# Mutating a minibinder against a Halobacteriales alpha-amylase domain-containing protein

The target was an alpha-amylase domain-containing protein from Halobacteriales, possibly a single domain of it.

Target sequence: RNLAGGETYWRHADSDLGVYERYNNLLVGINNGGSSRTQSVYTSWTNTTLHDYSGTAGDVTTDGSGWVDITVPSEGWVFYAPN

Starting minibinder: MSRLDRLFEALVAAFGDLSDERRRALRRMMELMAEGDPDDLINFALFKAHKRSRPMRQAIYSALAELLGYRSAAELVELVRQSDTPVGAILRRQ

All structures and binding effects here were computed rather than measured, and the predictions may be mistaken.

## D40N+F44N+K51R

The first candidate, D40N+F44N+K51R, was predicted to bind far worse than the start, which remained the working design. In the binder's third helix, F44 had rested against the target's V28, I30 and W77; asparagine traded that hydrophobic contact for a hydrogen bond to Y20. N40 made new hydrogen bonds but lost the salt bridge to target R22, while R51 kept the one to target D16. Either loss could have been costly.

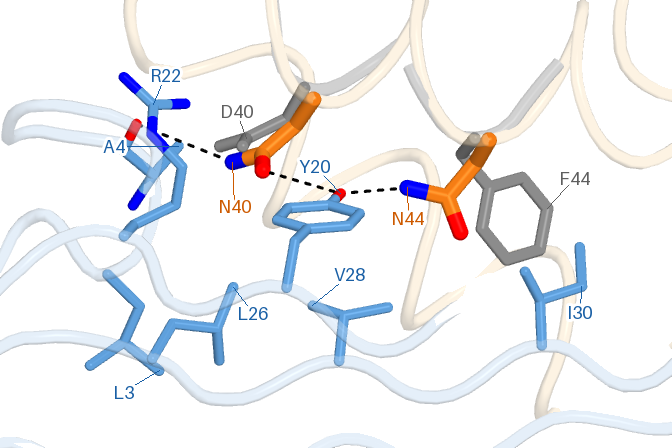
D40N and F44N near target Y20, R22, V28 and I30, with old side chains gray, new ones orange and target residues blue. Dashes in these pictures mark polar contacts in a single prediction; the text follows the consensus of the predictions, so the two can differ.

## K48F

K48F left predicted binding essentially unchanged and was not kept. The lysine, in helix 3, had formed a salt bridge with target E75 and a hydrogen bond with N32. Phenylalanine instead lay against target I30 and N32, so added packing may have offset the lost charge pair.

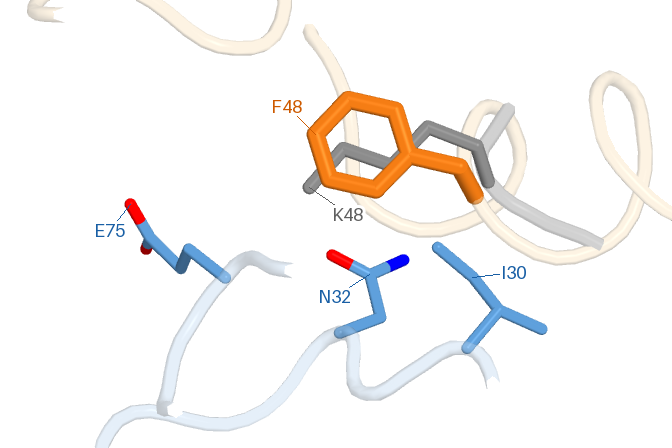
K48F with target I30, N32 and E75.

## F15K+A25M+L26W

F15K+A25M+L26W ranked far lower than the working design. F15, in helix 1, had covered the target's E75, G76 and W77, whereas lysine reached only E75. In helix 2, M25 met target Y53 and S54, and W26 retained leucine's contact with W77. Removing the F15 ring was a plausible cause, though the binder's K48 also lost its salt bridge.

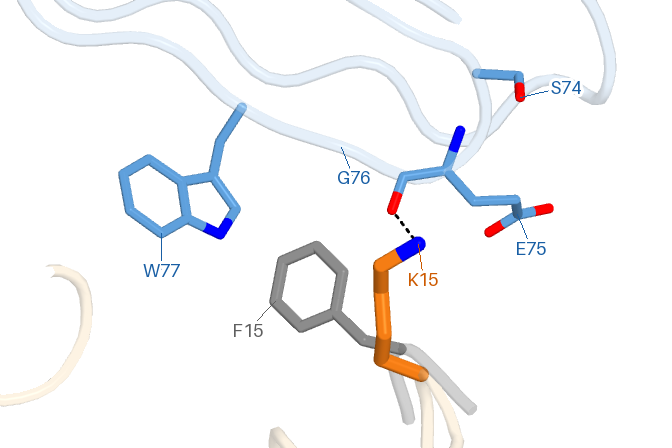
F15K beside target E75, G76 and W77.

## F47Y+K48M+P86Q

F47Y+K48M+P86Q was expected to be a much weaker binder. Y47 kept most of phenylalanine's contacts, losing target D16 but hydrogen-bonding to the D14 backbone. M48 gave up the bridge to target E75, and Q86, in helix 6, lost proline's contact with target W10. Since K48F had tolerated losing that bridge, suspicion fell more on the other mutations, without separating them.

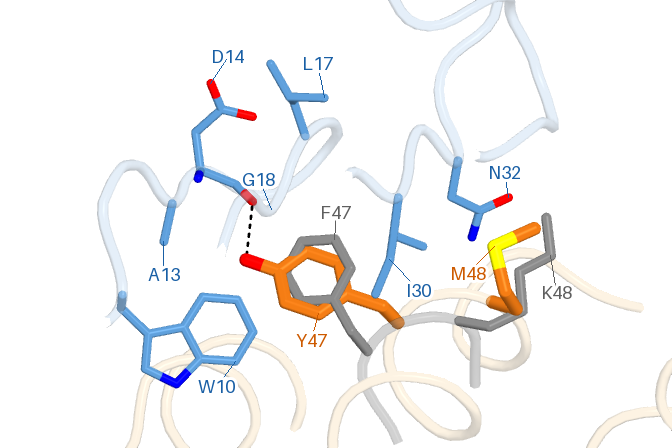
F47Y and K48M among target W10, D14, I30 and N32.

## L32V

L32V was predicted to boost binding and became the working design. Both leucine and valine touched target F79 from helix 2. The shorter side chain may have fitted the ring more comfortably, but the contacts did not explain the gain.

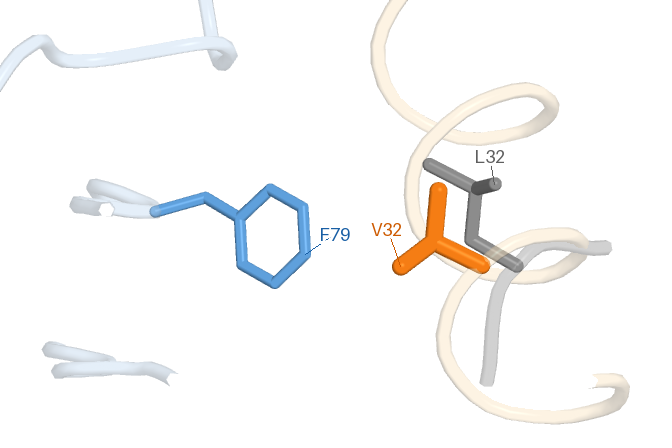
L32V next to target F79.

## D39W+D40Y+T85D

With D39W+D40Y+T85D, predicted binding fell sharply. The helix 3 aspartates D39 and D40 had paired with the target's R1 and R22, respectively. Their aromatic replacements spread over target Y20, R22 and neighboring residues without those salt bridges, while loop residue 85 remained marginal. The binder shifted, and its M33 and F44 left target V28, suggesting that the added bulk disturbed existing packing.

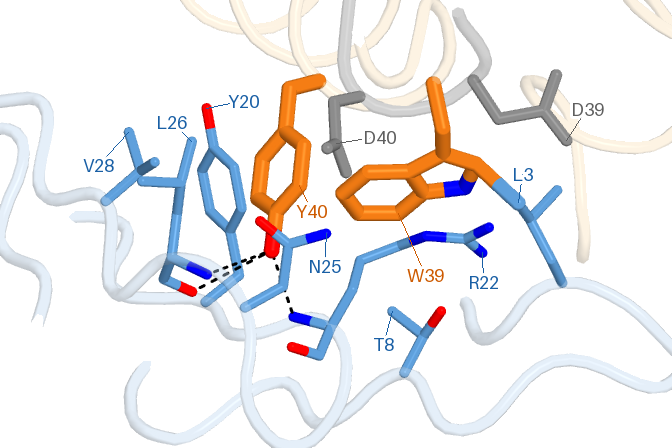
D40Y and D39W near target T8, Y20, R22 and L26.

## D20P

D20P ranked level with the working design and was set aside. Neither residue at this helix 2 position made a persistent contact with the target, which probably explained the indifference.

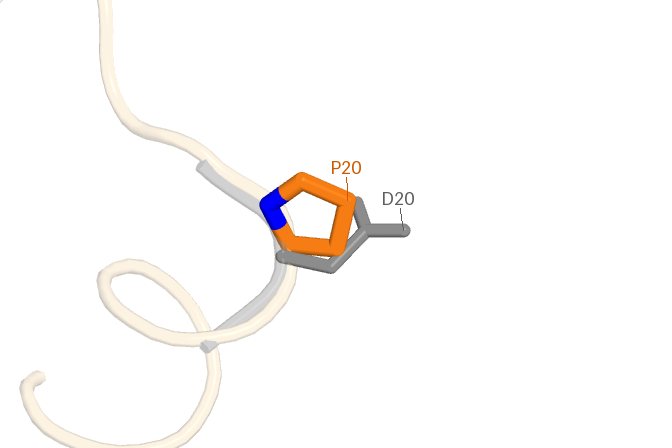
D20P, with no target residue close enough to be drawn.

## D40E+N43L+P86F

D40E+N43L+P86F was predicted to diminish binding greatly. E40 preserved the salt bridge to target R22 but lost the backbone hydrogen bond to Y20. L43, in helix 3, abandoned target W10 and Y20 for L3, and F86 added target D14 to proline's contacts. Keeping the charge was not enough here, perhaps because helix 3 no longer sat properly against Y20.

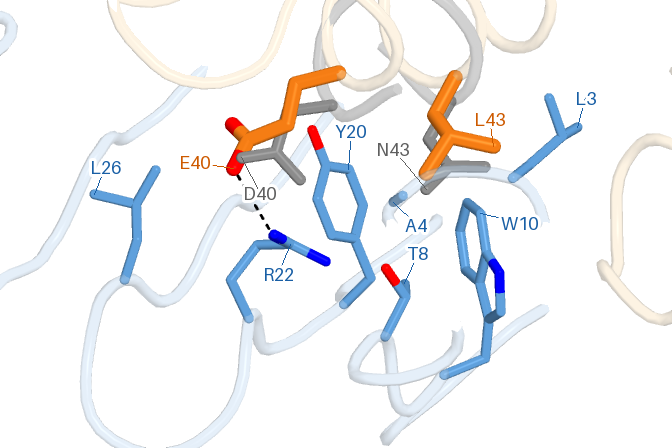
N43L and D40E near target L3, W10, Y20 and R22.

## D37E+D40Y+V87A

The candidate D37E+D40Y+V87A ranked far lower. D37, in the loop before helix 3, and D40 had both formed salt bridges with target R22. E37 moved to target G6, and Y40 touched the arginine but could not balance its charge. A87 lost valine's contact with target W10, and the binder's M33 left V28 and F79. The damage may have come from several places.

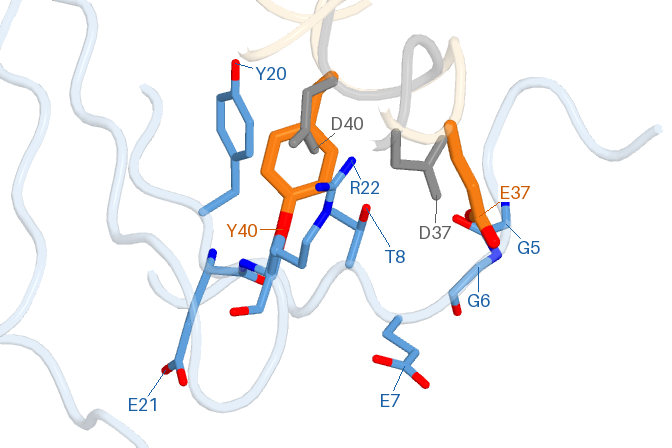
D40Y and D37E around target G6, T8, Y20 and R22.

## K51T

K51T made no appreciable difference to predicted binding, so lysine stayed. In the loop after helix 3, threonine exchanged the salt bridge with target D16 for a hydrogen bond to N32, apparently an even trade.

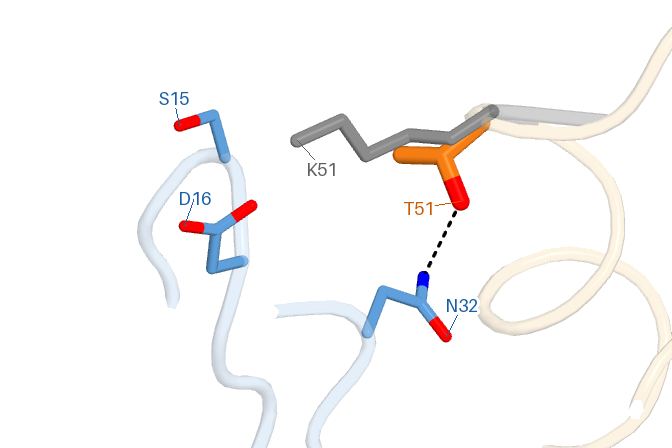
K51T with target S15, D16 and N32.

## F44Q

F44Q alone was predicted to bind far worse. Glutamine hydrogen-bonded to target Y20 and still touched I30, but lost V28 and W77. The binder's V32 and F47 also slipped off target F79 and W10, respectively. As with the earlier asparagine, a polar amide seemed a poor substitute for a ring covering this hydrophobic patch.

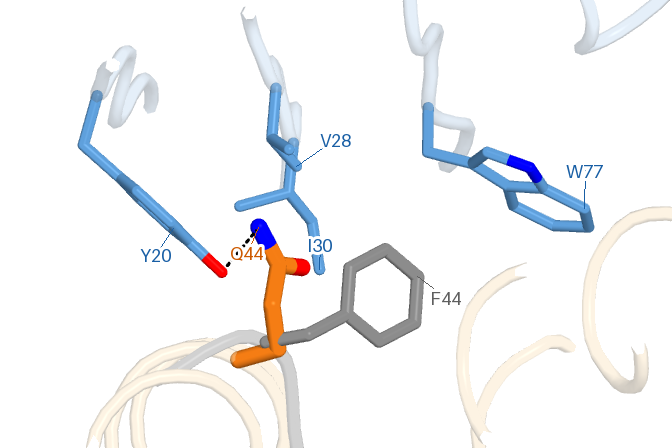
F44Q facing target Y20, V28, I30 and W77.

## M29L+N43A+K51G

M29L+N43A+K51G was expected to be a weaker binder than the working design. L29, in helix 2, held target F79 but lost W77, and G51 gave up target D16 and N32. A43 kept asparagine's contacts with target W10 and Y20. The binder's M33 also disengaged, so the decline might have reflected several small losses.

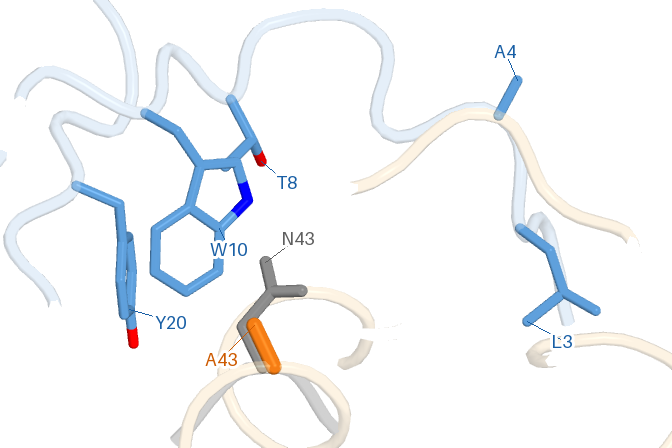
N43A near target W10 and Y20.

## R28L+M29T+D37V

R28L+M29T+D37V ranked higher and took over as the working design. T29 stayed against target F79 and hydrogen-bonded to W77, where methionine had only nonpolar contact. L28 grazed target Y53, whereas arginine had no lasting partner. V37 still touched target R22, leaving the salt bridge to D40. The new hydrogen bond may have helped, as might removing an acid that had initially lain near target E7, but neither was tested alone.

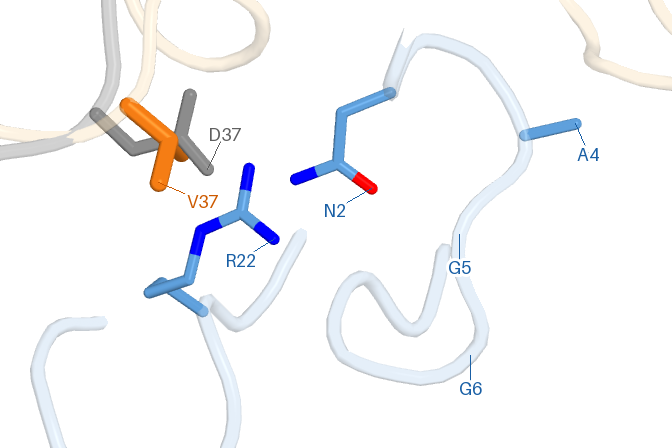
D37V beside target G5, G6 and R22.

## F47W+H50Q+S83Q

Predicted binding improved with F47W+H50Q+S83Q, and all three mutations were carried forward. W47 retained phenylalanine's contacts with target W10, D16, L17, G18 and I30, extended to A13 and D14, and added hydrogen bonds to the D16 and I30 backbones. Q50 lost histidine's hydrogen bond to the target's S15 backbone, but the binder's K51 gained one. Loop residue 83 stayed clear of the target. The larger indole was the likeliest contributor, although it was not isolated.

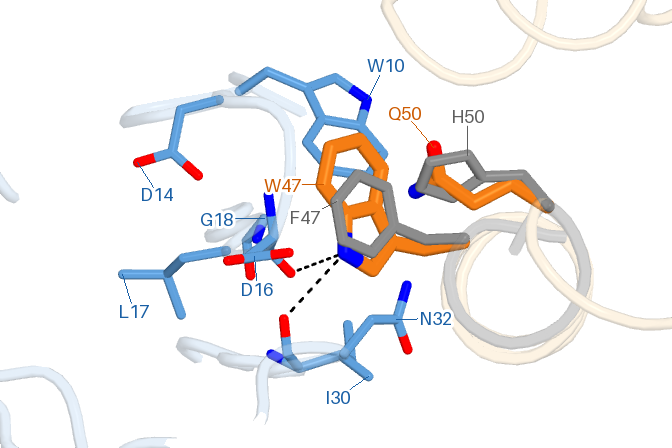
F47W and H50Q near target W10, D16, I30 and N32.

## R22M

The binder mutation R22M was predicted to bind about as well as the working design and was not adopted. From helix 2, methionine met target T56 and W77 just as arginine had, suggesting that a long side chain mattered more than its charge.

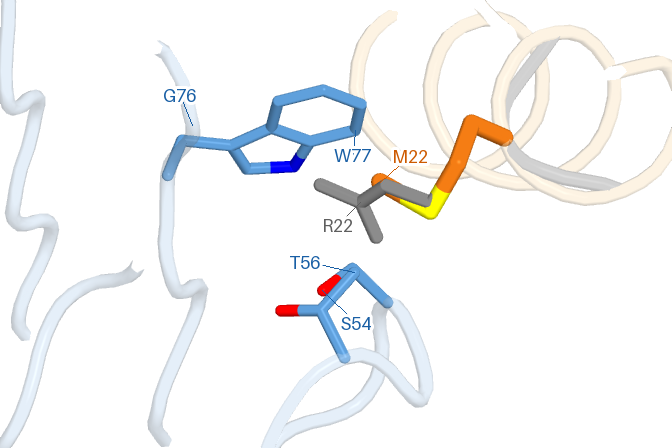
Binder R22M with target T56 and W77.

## M33I+F44V+V87I

M33I+F44V+V87I ranked far below the working design. V44 only brushed target Y20, V28 and I30 and no longer reached W77. I33, in helix 2, kept target F79 but lost V28, while I87 remained on target W10. Valine was hydrophobic but probably too small to replace the ring, consistent with the earlier losses at position 44.

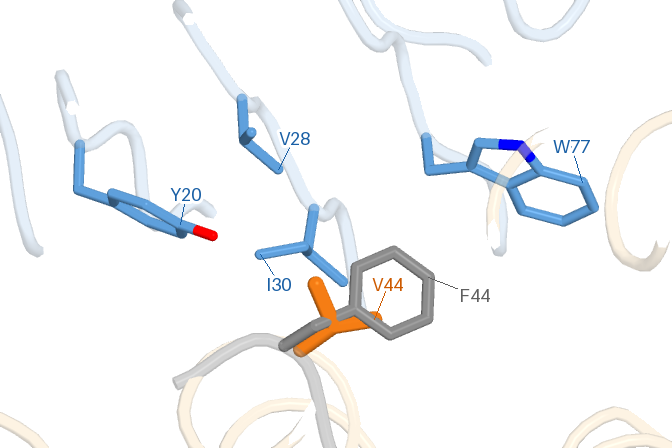
F44V opposite target Y20, V28, I30 and W77.

## V37D+N43A+W47L

V37D+N43A+W47L was predicted to diminish binding markedly. D37 restored a salt bridge to target R22, and A43 kept target W10 and Y20. L47 touched target W10, G18, Y20 and I30, but lost A13, D14, D16 and L17 along with tryptophan's added hydrogen bonds. That shrunken footprint was the most plausible cause.

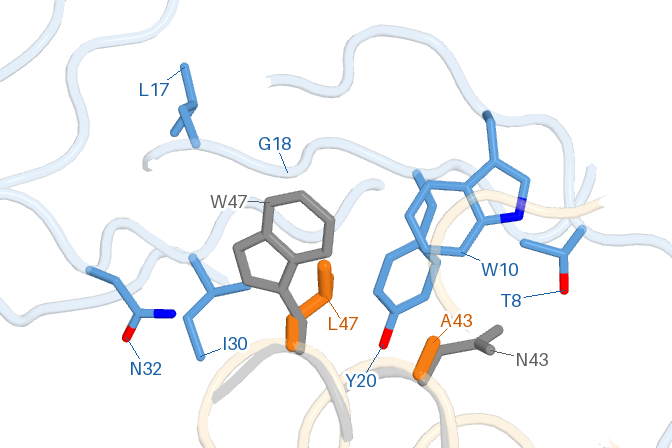
W47L and N43A among target W10, G18, Y20 and I30.

## The final design

The best design carried R28L+M29T+L32V+D37V+F47W+H50Q+S83Q. It ranked far higher than the start, and its interface was predicted with confidence.

Final sequence: MSRLDRLFEALVAAFGDLSDERRRALRLTMEVMAEGVPDDLINFALWKAQKRSRPMRQAIYSALAELLGYRSAAELVELVRQQDTPVGAILRRQ

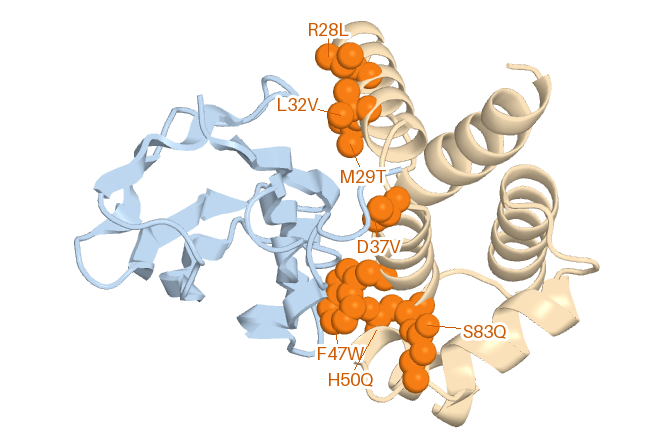
The final complex, with the target pale blue, the binder pale orange and side chains that differ from the start as orange spheres.

## What this target wants

The predictions favored large aromatic side chains on binder helix 3: phenylalanine at 44 over target V28, I30 and W77, and tryptophan at 47 between target W10, the A13–G18 stretch and I30. They also favored aspartate at 40, paired with target R22. The F44 requirement had the cleanest support, since positions 40 and 47 changed only in combinations.

Around these, the best design placed F15 and L26 against target W77, compact T29 and V32 alongside M33 at target F79, and N43, P86 and V87 against target W10. Binder positions 20, 22, 48 and 51 each tolerated a substitution, and the salt bridges from 37, 48 and 51 appeared dispensable.

The predictions argued against polar or small residues at 44 and, less directly, against leucine at 47, lysine at 15 and aromatic bulk at 39 and 40. New hydrogen bonds did not rescue candidates that gave up the central hydrophobic packing.